Fitting a minibinder to a nucleotidyltransferase domain

A tryptophan, flanked by a tyrosine and an aspartate, sits on a helix of the target, a polymerase beta nucleotidyltransferase domain-containing protein from the Parcubacteria group. The binder is a 64-residue minibinder with two helices joined by a loop. Every structure and binding outcome here is computed, and none is measured.

Target: MLAKPLEFCRLKLMELTKEQKNEIKKIGDKYNLKLMIIHGSYATGKARPGSDLDVAVLGEKPTAFEVLMKIFGELEKVFGNSKERELDVKSLENADALFLYQVMKDSMLIYGSSFDYWQLKTFAIRNYWDHAPIFKLEEILLKKYLNQAKND

Starting binder: SELLKIMLKDLKKLLKEFEENVKKQENDDGSEDDNERKEKFFEEILRKMERFVKVRAREREEER

Modelled complex:
Amino acid sequence: MLAKPLEFCRLKLMELTKEQKNEIKKIGDKYNLKLMIIHGSYATGKARPGSDLDVAVLGEKPTAFEVLMKIFGELEKVFGNSKERELDVKSLENADALFLYQVMKDSMLIYGSSFDYWQLKTFAIRNYWDHAPIFKLEEILLKKYLNQAKND
Amino acid sequence: SELLKIMLKDLKKLLKEFEENVKKQENDDGSEDDNERKEKFFEEILRKMERFVKVRAREREEER
């Protein structure tokens, strides 16, 4: 009885302590953030010794570099930052299509509304679709076939 | 191919449905059941995108 299908096993997501959740709430409120997301290996449960903890933030308003540095410093207090597990914090403001898609496809929401989070996930897929050459080529071909059907 | 055209049309439809579903749920949705449903829907879209790429690659290989 060992018929194991080839399947996507979602690994365990990182769990936050109550204190971490409280501090994250305070940070998000303090800097008027819209979303804060863990992504990468810690979001997928595939983190190994030496893996970075990847955090992405999006503000309600454009975030100056100086503000992002302050957010980084506060998140260091919550999660720690060391050579053995580095903390990486990036802004989603002006993220290119590939980066945004990679963040959002394997993500864990830690601050912000579920509505904003899911809206960003849908935008990430749509934006990636519009910039992926293979999907764009097939879309062009589909439009040509549909136009031919109309021109009887 | 005709299969690729069908898959692309299906993907566009699913993405549009997902976008509408997200918009409808604006006012109250932090429940675990609702988030789990949206996550499953998102994962289905991702799986279909991956299948599209795999089918396209297989068709290209067969033309060789």

Residues numbered above 100 belong to the target, and all others to the binder. The start, which has no reliably predicted binding mode, serves initially as the running best.

Problem 1. L4Y and F18S in the first helix accompany E43L in the second, all at positions without established contacts. Classify their predicted effect on affinity: enhancing, neutral or detrimental?

Solution. Detrimental, so they are dropped. The variant also lacks a dependable placement, leaving no contacts to explain the result.

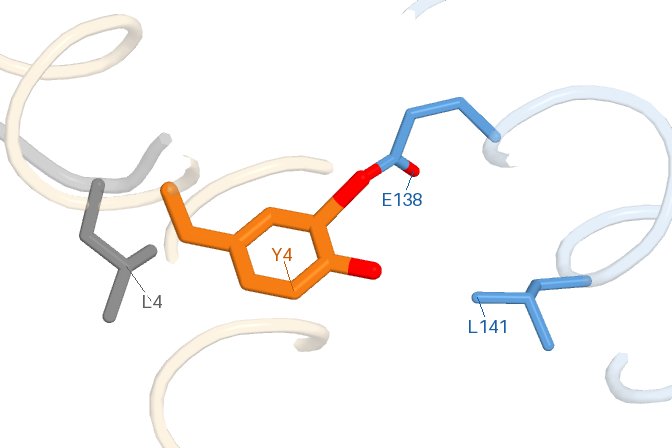
L4Y near target E138 and L141, with the old binder overlaid on the new pose, the old side chain gray, the new one orange and target residues blue. Dashes in these pictures mark polar contacts in a single prediction; some don't hold up in repeat predictions, and the text doesn't count them.

Problem 2. K23R replaces a first-helix lysine with no known partner. State whether it is predicted to be favourable or unfavourable for binding.

Solution. Neither; it looks neutral and is not kept. R23 preserves the charge and only grazes F115, probably adding little.

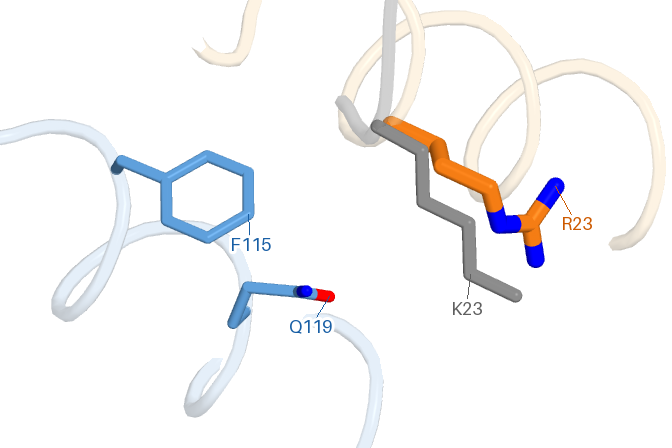
K23R with target F115 and Q119.

Problem 3. M49W enlarges a second-helix residue with no established contacts. Would the variant be expected to outcompete the running best?

Solution. Plausibly not; they look evenly matched, and the start stays. W49 lies against W129, I134 and L137, but this hydrophobic contact brings no evident gain.

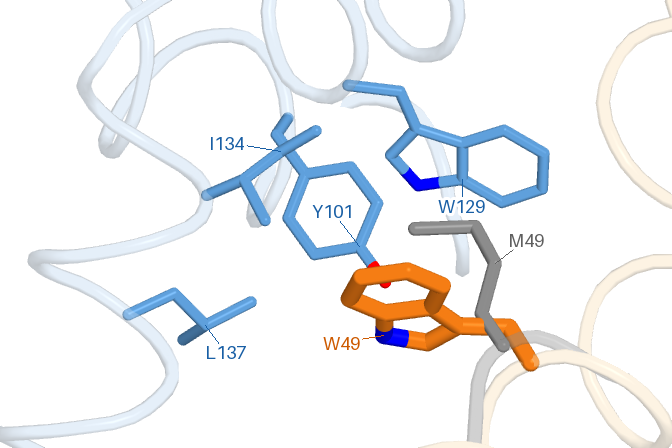
M49W in overlay, with target Y101, W129, I134 and L137.

Problem 4. D29E lengthens an acidic loop residue with no assigned partner. Briefly: D29E and predicted binding?

Solution. It improves, and this becomes the running best. E29 rests against F115 and hydrogen bonds to its backbone. The extra methylene may supply the reach that helps the binder settle.

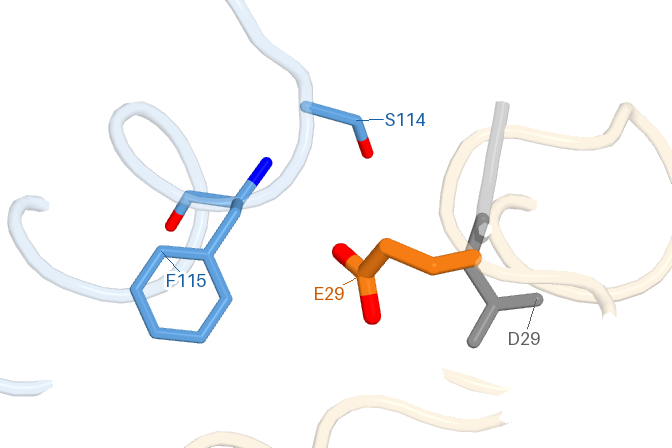
D29E with target S114 and F115.

Problem 5. V22Y alters a first-helix valine nestled against W118 and Q119, and G30S a loop glycine that brushes S114. Does the modelled variant hold the target more tightly?

Solution. Seemingly not; its grip loosens greatly, and the pair is rejected. The binder's placement becomes uncertain. Tyrosine may crowd the valine's space, or serine may restrict the loop.

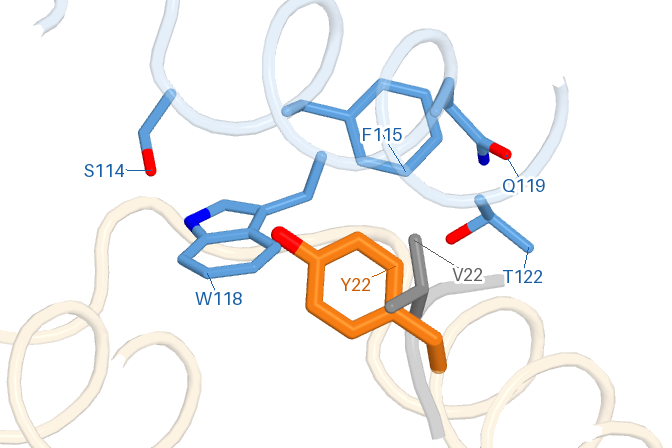
V22Y overlaid on the earlier pose, with target F115, W118, Q119 and T122.

Problem 6. N35D changes a second-helix asparagine that hydrogen bonds to S114 and W118. Relative to the running best, is the predicted binding tighter or looser?

Solution. Looser, so N35 stays. D35 keeps those bonds and E26 gains F115, but Q25 and E29 leave F115, and L8 leaves E139. A charge may be costlier to shield from water here than a neutral amide.

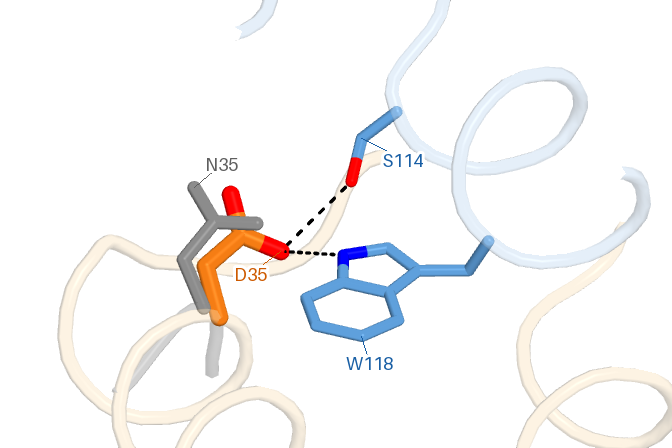
N35D in overlay, with target S114 and W118.

Problem 7. V22Q, K38L and F42M come together. V22 touches W118 and Q119; on the second helix, K38 touches W118, while F42 sits among M104, K105, W118, K121 and I125. Is the predicted effect enhancing, neutral or detrimental?

Solution. Strongly detrimental, and all are discarded. No trustworthy binding mode remains. Losing the broad ring of F42 or making position 22 polar could be responsible, but no substitution is isolated.

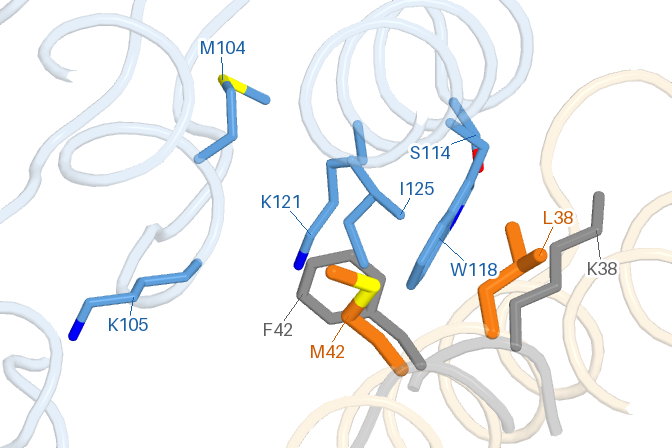
F42M and K38L overlaid on the earlier pose, with target K105, W118, K121 and I125.

Problem 8. K9R replaces a first-helix lysine that skims L142. Is it computed to be favourable or unfavourable?

Solution. Unfavourable, so K9 stays. R9 makes the same faint contact, which does not explain the decline.

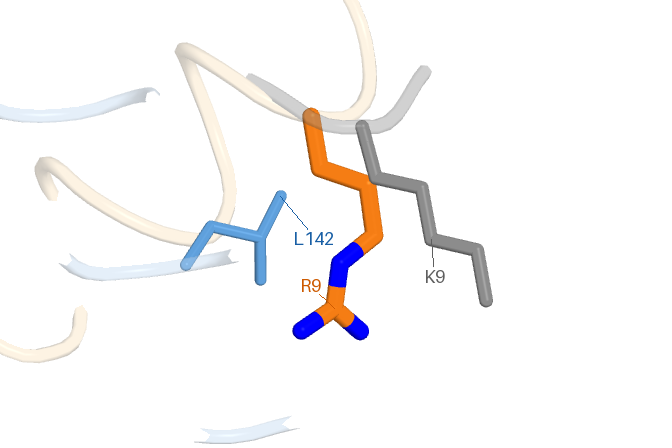
K9R with target L142.

Problem 9. K5Q, N21Q and R56L are combined. On the first helix, K5 touches L142 and Y145, and N21 has no lasting partner; on the second, R56 touches I134 and forms a salt bridge with E138. Would the variant be expected to outcompete the running best?

Solution. No, plausibly it would lose, and it is set aside. Q5 retains only L142, Q21 stays unengaged, and L56 keeps I134 without the salt bridge. L8 also leaves E138 and E139. Weaker attachment around this acidic stretch may outweigh gains elsewhere, such as M49 meeting I125.

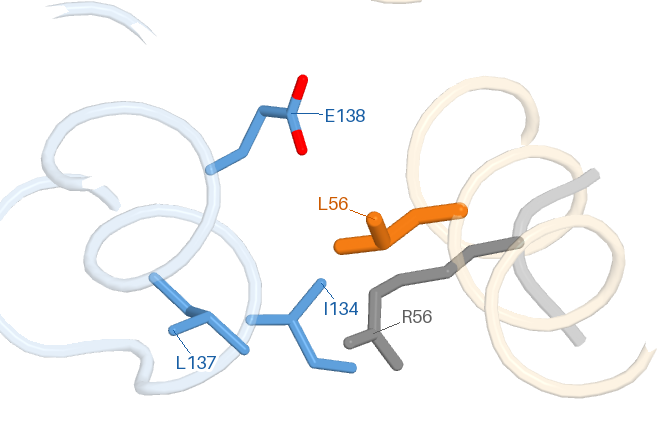
R56L with target I134, L137 and E138.

Problem 10. K38N shortens the lysine lying against W118. Briefly: what happens to predicted binding?

Solution. It improves, and K38N is carried forward. N38 still touches W118. E26 takes over F115 from Q25 and E29, and N35 loses its bond to S114. A compact, neutral side chain may suit a face bearing the positive K121, though the contacts give no clear cause.

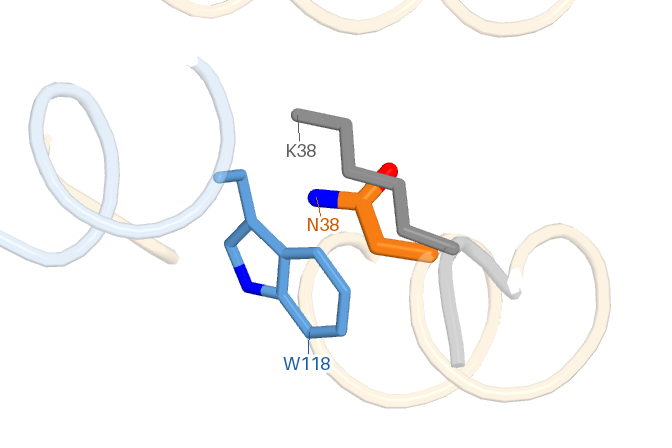
K38N with target W118.

Problem 11. E19N replaces a first-helix glutamate that leans on T122 and forms a salt bridge with R126. Does the modelled variant hold on more tightly?

Solution. Seemingly not; its grip is much looser, so E19 stays. N19 hydrogen bonds to R126 but loses T122, while L15 leaves R126 and M49 leaves Y101. Glutamate's charge and reach probably both matter.

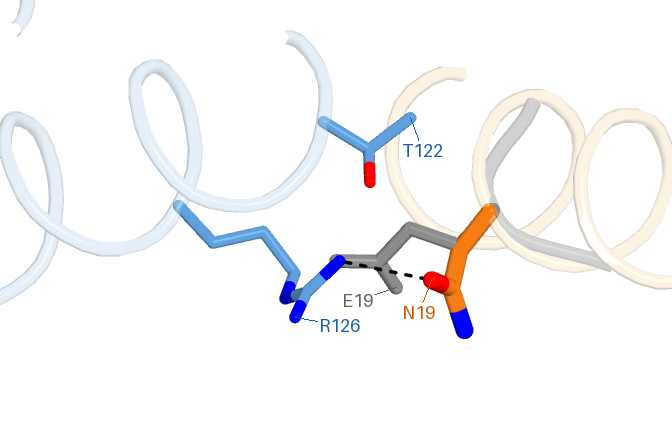
E19N with target T122 and R126.

Problem 12. E26R reverses the charge of a loop residue resting on F115. Is the predicted binding tighter or looser?

Solution. Neither; it roughly matches the running best, which stands. R26 also rests on F115, suggesting that the contact depends on the side chain's carbon stem more than its charge.

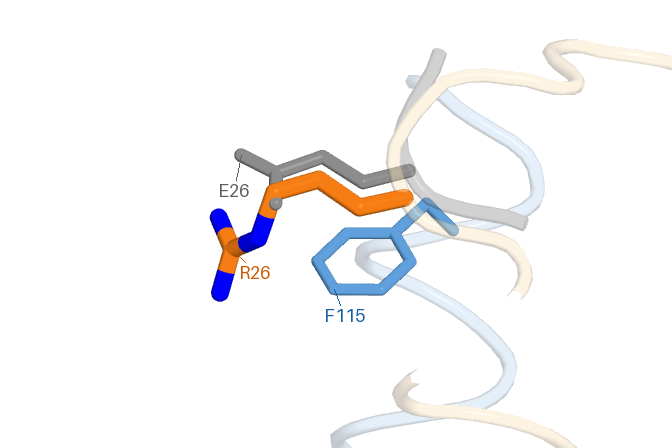
E26R with target F115.

Problem 13. K12E, K23Q and A57K come together. K12, on the first helix, touches W129 and pairs with E139; K23 grazes F115 and Q119; A57, on the second helix, has no steady partner. Classify the predicted effect on affinity.

Solution. Enhancing, and all three are kept. E12 forms a salt bridge with R126 and a hydrogen bond to W129, despite the like charge of nearby D130. Q23 still only grazes the target, and K57 stays free. L4 gains L137 and L46 gains I125, while L15 leaves I125 and E19 leaves T122. More acid beside R126 is a likely benefit, but K12E is not tested alone.

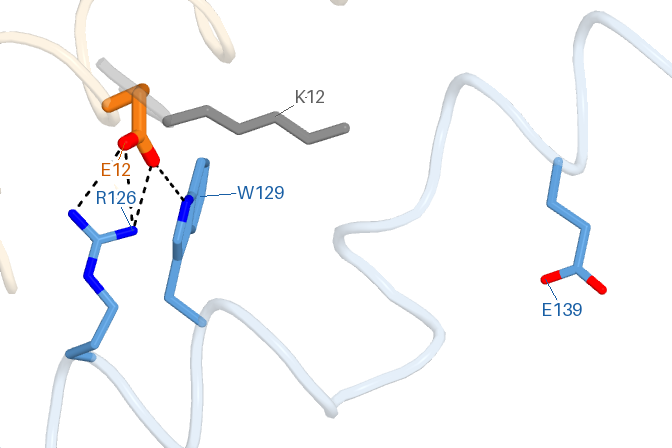
K12E with target R126, W129 and E139.

Problem 14. G30V in the loop and E61L in the second helix change residues that now lack steady contacts. Is the pair predicted to be favourable or unfavourable?

Solution. Neither; it looks neutral and is not kept. V30 meets S114 and F115, M49 gains Y128, and L61 stays free. V22 loses Q119, which may offset the gains.

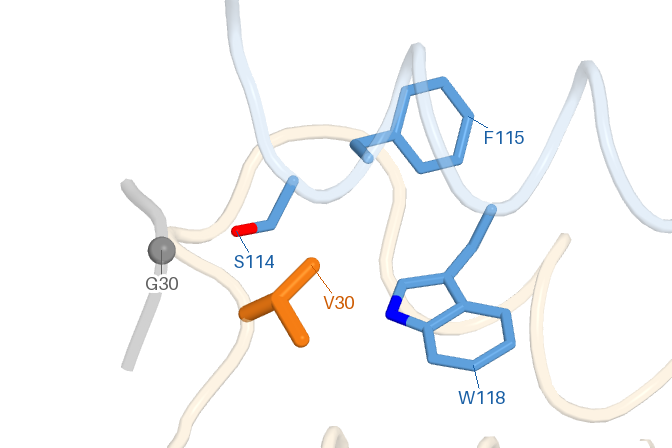
G30V with target S114, F115 and W118.

Problem 15. E12L replaces the glutamate bonded to R126 and W129, and V22L enlarges the valine against W118, Q119 and T122. Would the variant be expected to outcompete the running best?

Solution. No, plausibly it would lose, so both revert. L12 touches W129 and E139 without the polar bonds, and L22 keeps only W118. K5 and L8 gain contacts, while L4 and L46 lose some. The missing salt bridge or a poorer fit at 22 could each account for this.

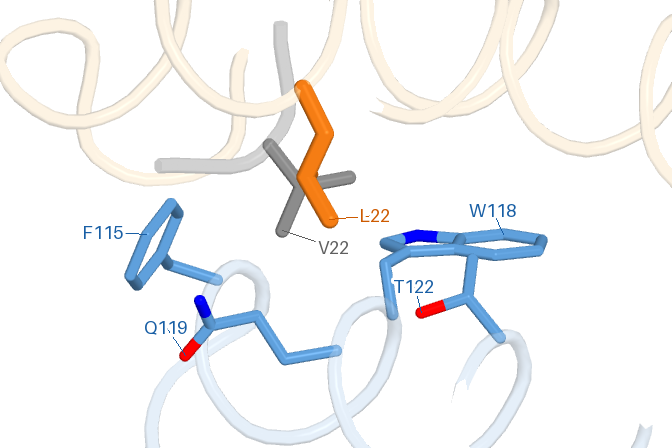
V22L with target F115, W118, Q119 and T122.

Problem 16. E26R, at the residue on F115, is paired with G30V, at the unengaged glycine. Briefly: the pair and predicted binding?

Solution. No real effect, and the running best stands. R26 keeps F115 and V30 adds S114 and F115, while V22 again loses Q119. Extra loop contact seems to buy little.

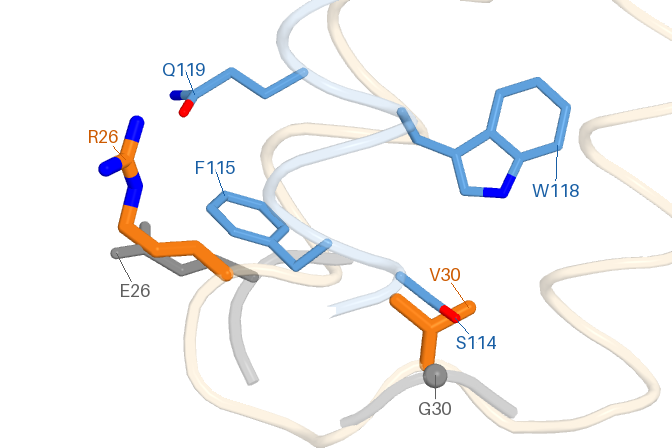
G30V and E26R with target S114, F115, W118 and Q119.

Problem 17. E26R is tried alone on the current running best, where E26 still touches F115. Does the modelled variant hold on more tightly?

Solution. Seemingly not; its grip stays similar, and E26 remains. R26 preserves the contact, again suggesting indifference to charge.

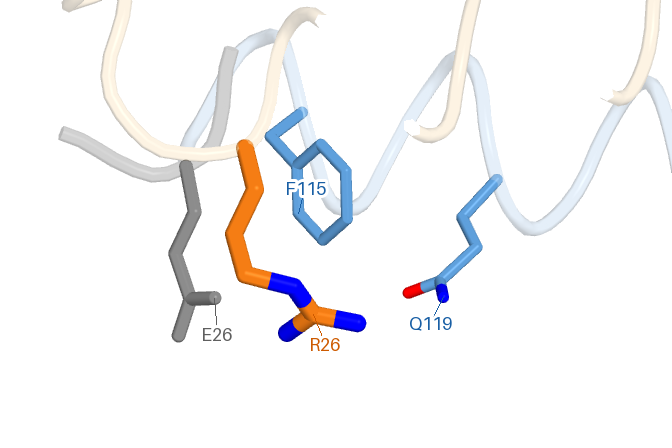
E26R with target F115 and Q119.

Problem 18. L8A trims a first-helix leucine against W129, F135 and L137, and L46A a second-helix leucine against Y101, K105 and I125. Is the predicted binding tighter or looser?

Solution. Tighter, and both are kept. A8 retains only W129, and A46 just brushes Y101 and I125. L15 regains I125, E19 regains T122, and E39 forms a salt bridge with K121, though V22 leaves T122 and F42 leaves W118. Less bulk may let the helices seat better, but the two substitutions cannot be credited separately.

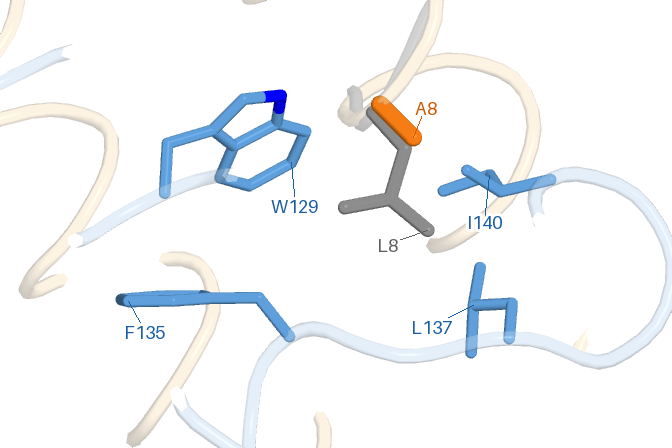
L8A with target W129, F135, L137 and I140.

The overall best carries L8A, K12E, K23Q, D29E, K38N, L46A and A57K. It is predicted to bind far better than the start, with a confidently modelled interface.

Final binder: SELLKIMAKDLEKLLKEFEENVQKQENDEGSEDDNERNEKFFEEIARKMERFVKVRKREREEER

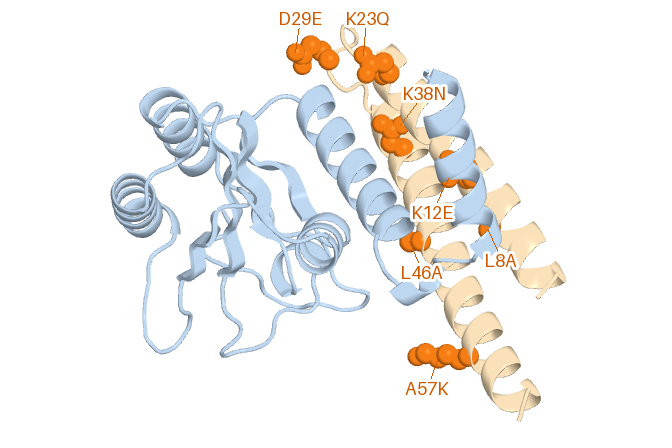
The final complex, with the target pale blue, the binder pale orange and side chains that differ from the start as orange spheres.

The predictions favor a hydrophobic face edged with acids. Binder L11, L15, M49 and F52 surround target W129; F42 and I45 cover I125; F18 and V22 meet W118; and L4, V53 and R56 reach the stretch from I134 to L137. Most of these are never varied alone, so their roles are inferred from structure.

Target R126 appears to want glutamates, most clearly at 19 and probably at 12, while E39 complements K121. Neutral amides at 35 and 38 suit W118, and alanines at 8 and 46 are favored as a pair. Glutamate at 29 helps early, although its contact later disappears.

The predictions argue against asparagine at 19, aspartate at 35 and arginine at 9. Replacing V22, F42 or R56 also looks risky, though each is changed only alongside other substitutions. Reversing the charge at 26 or adding loop contact at 30 brings no predicted gain.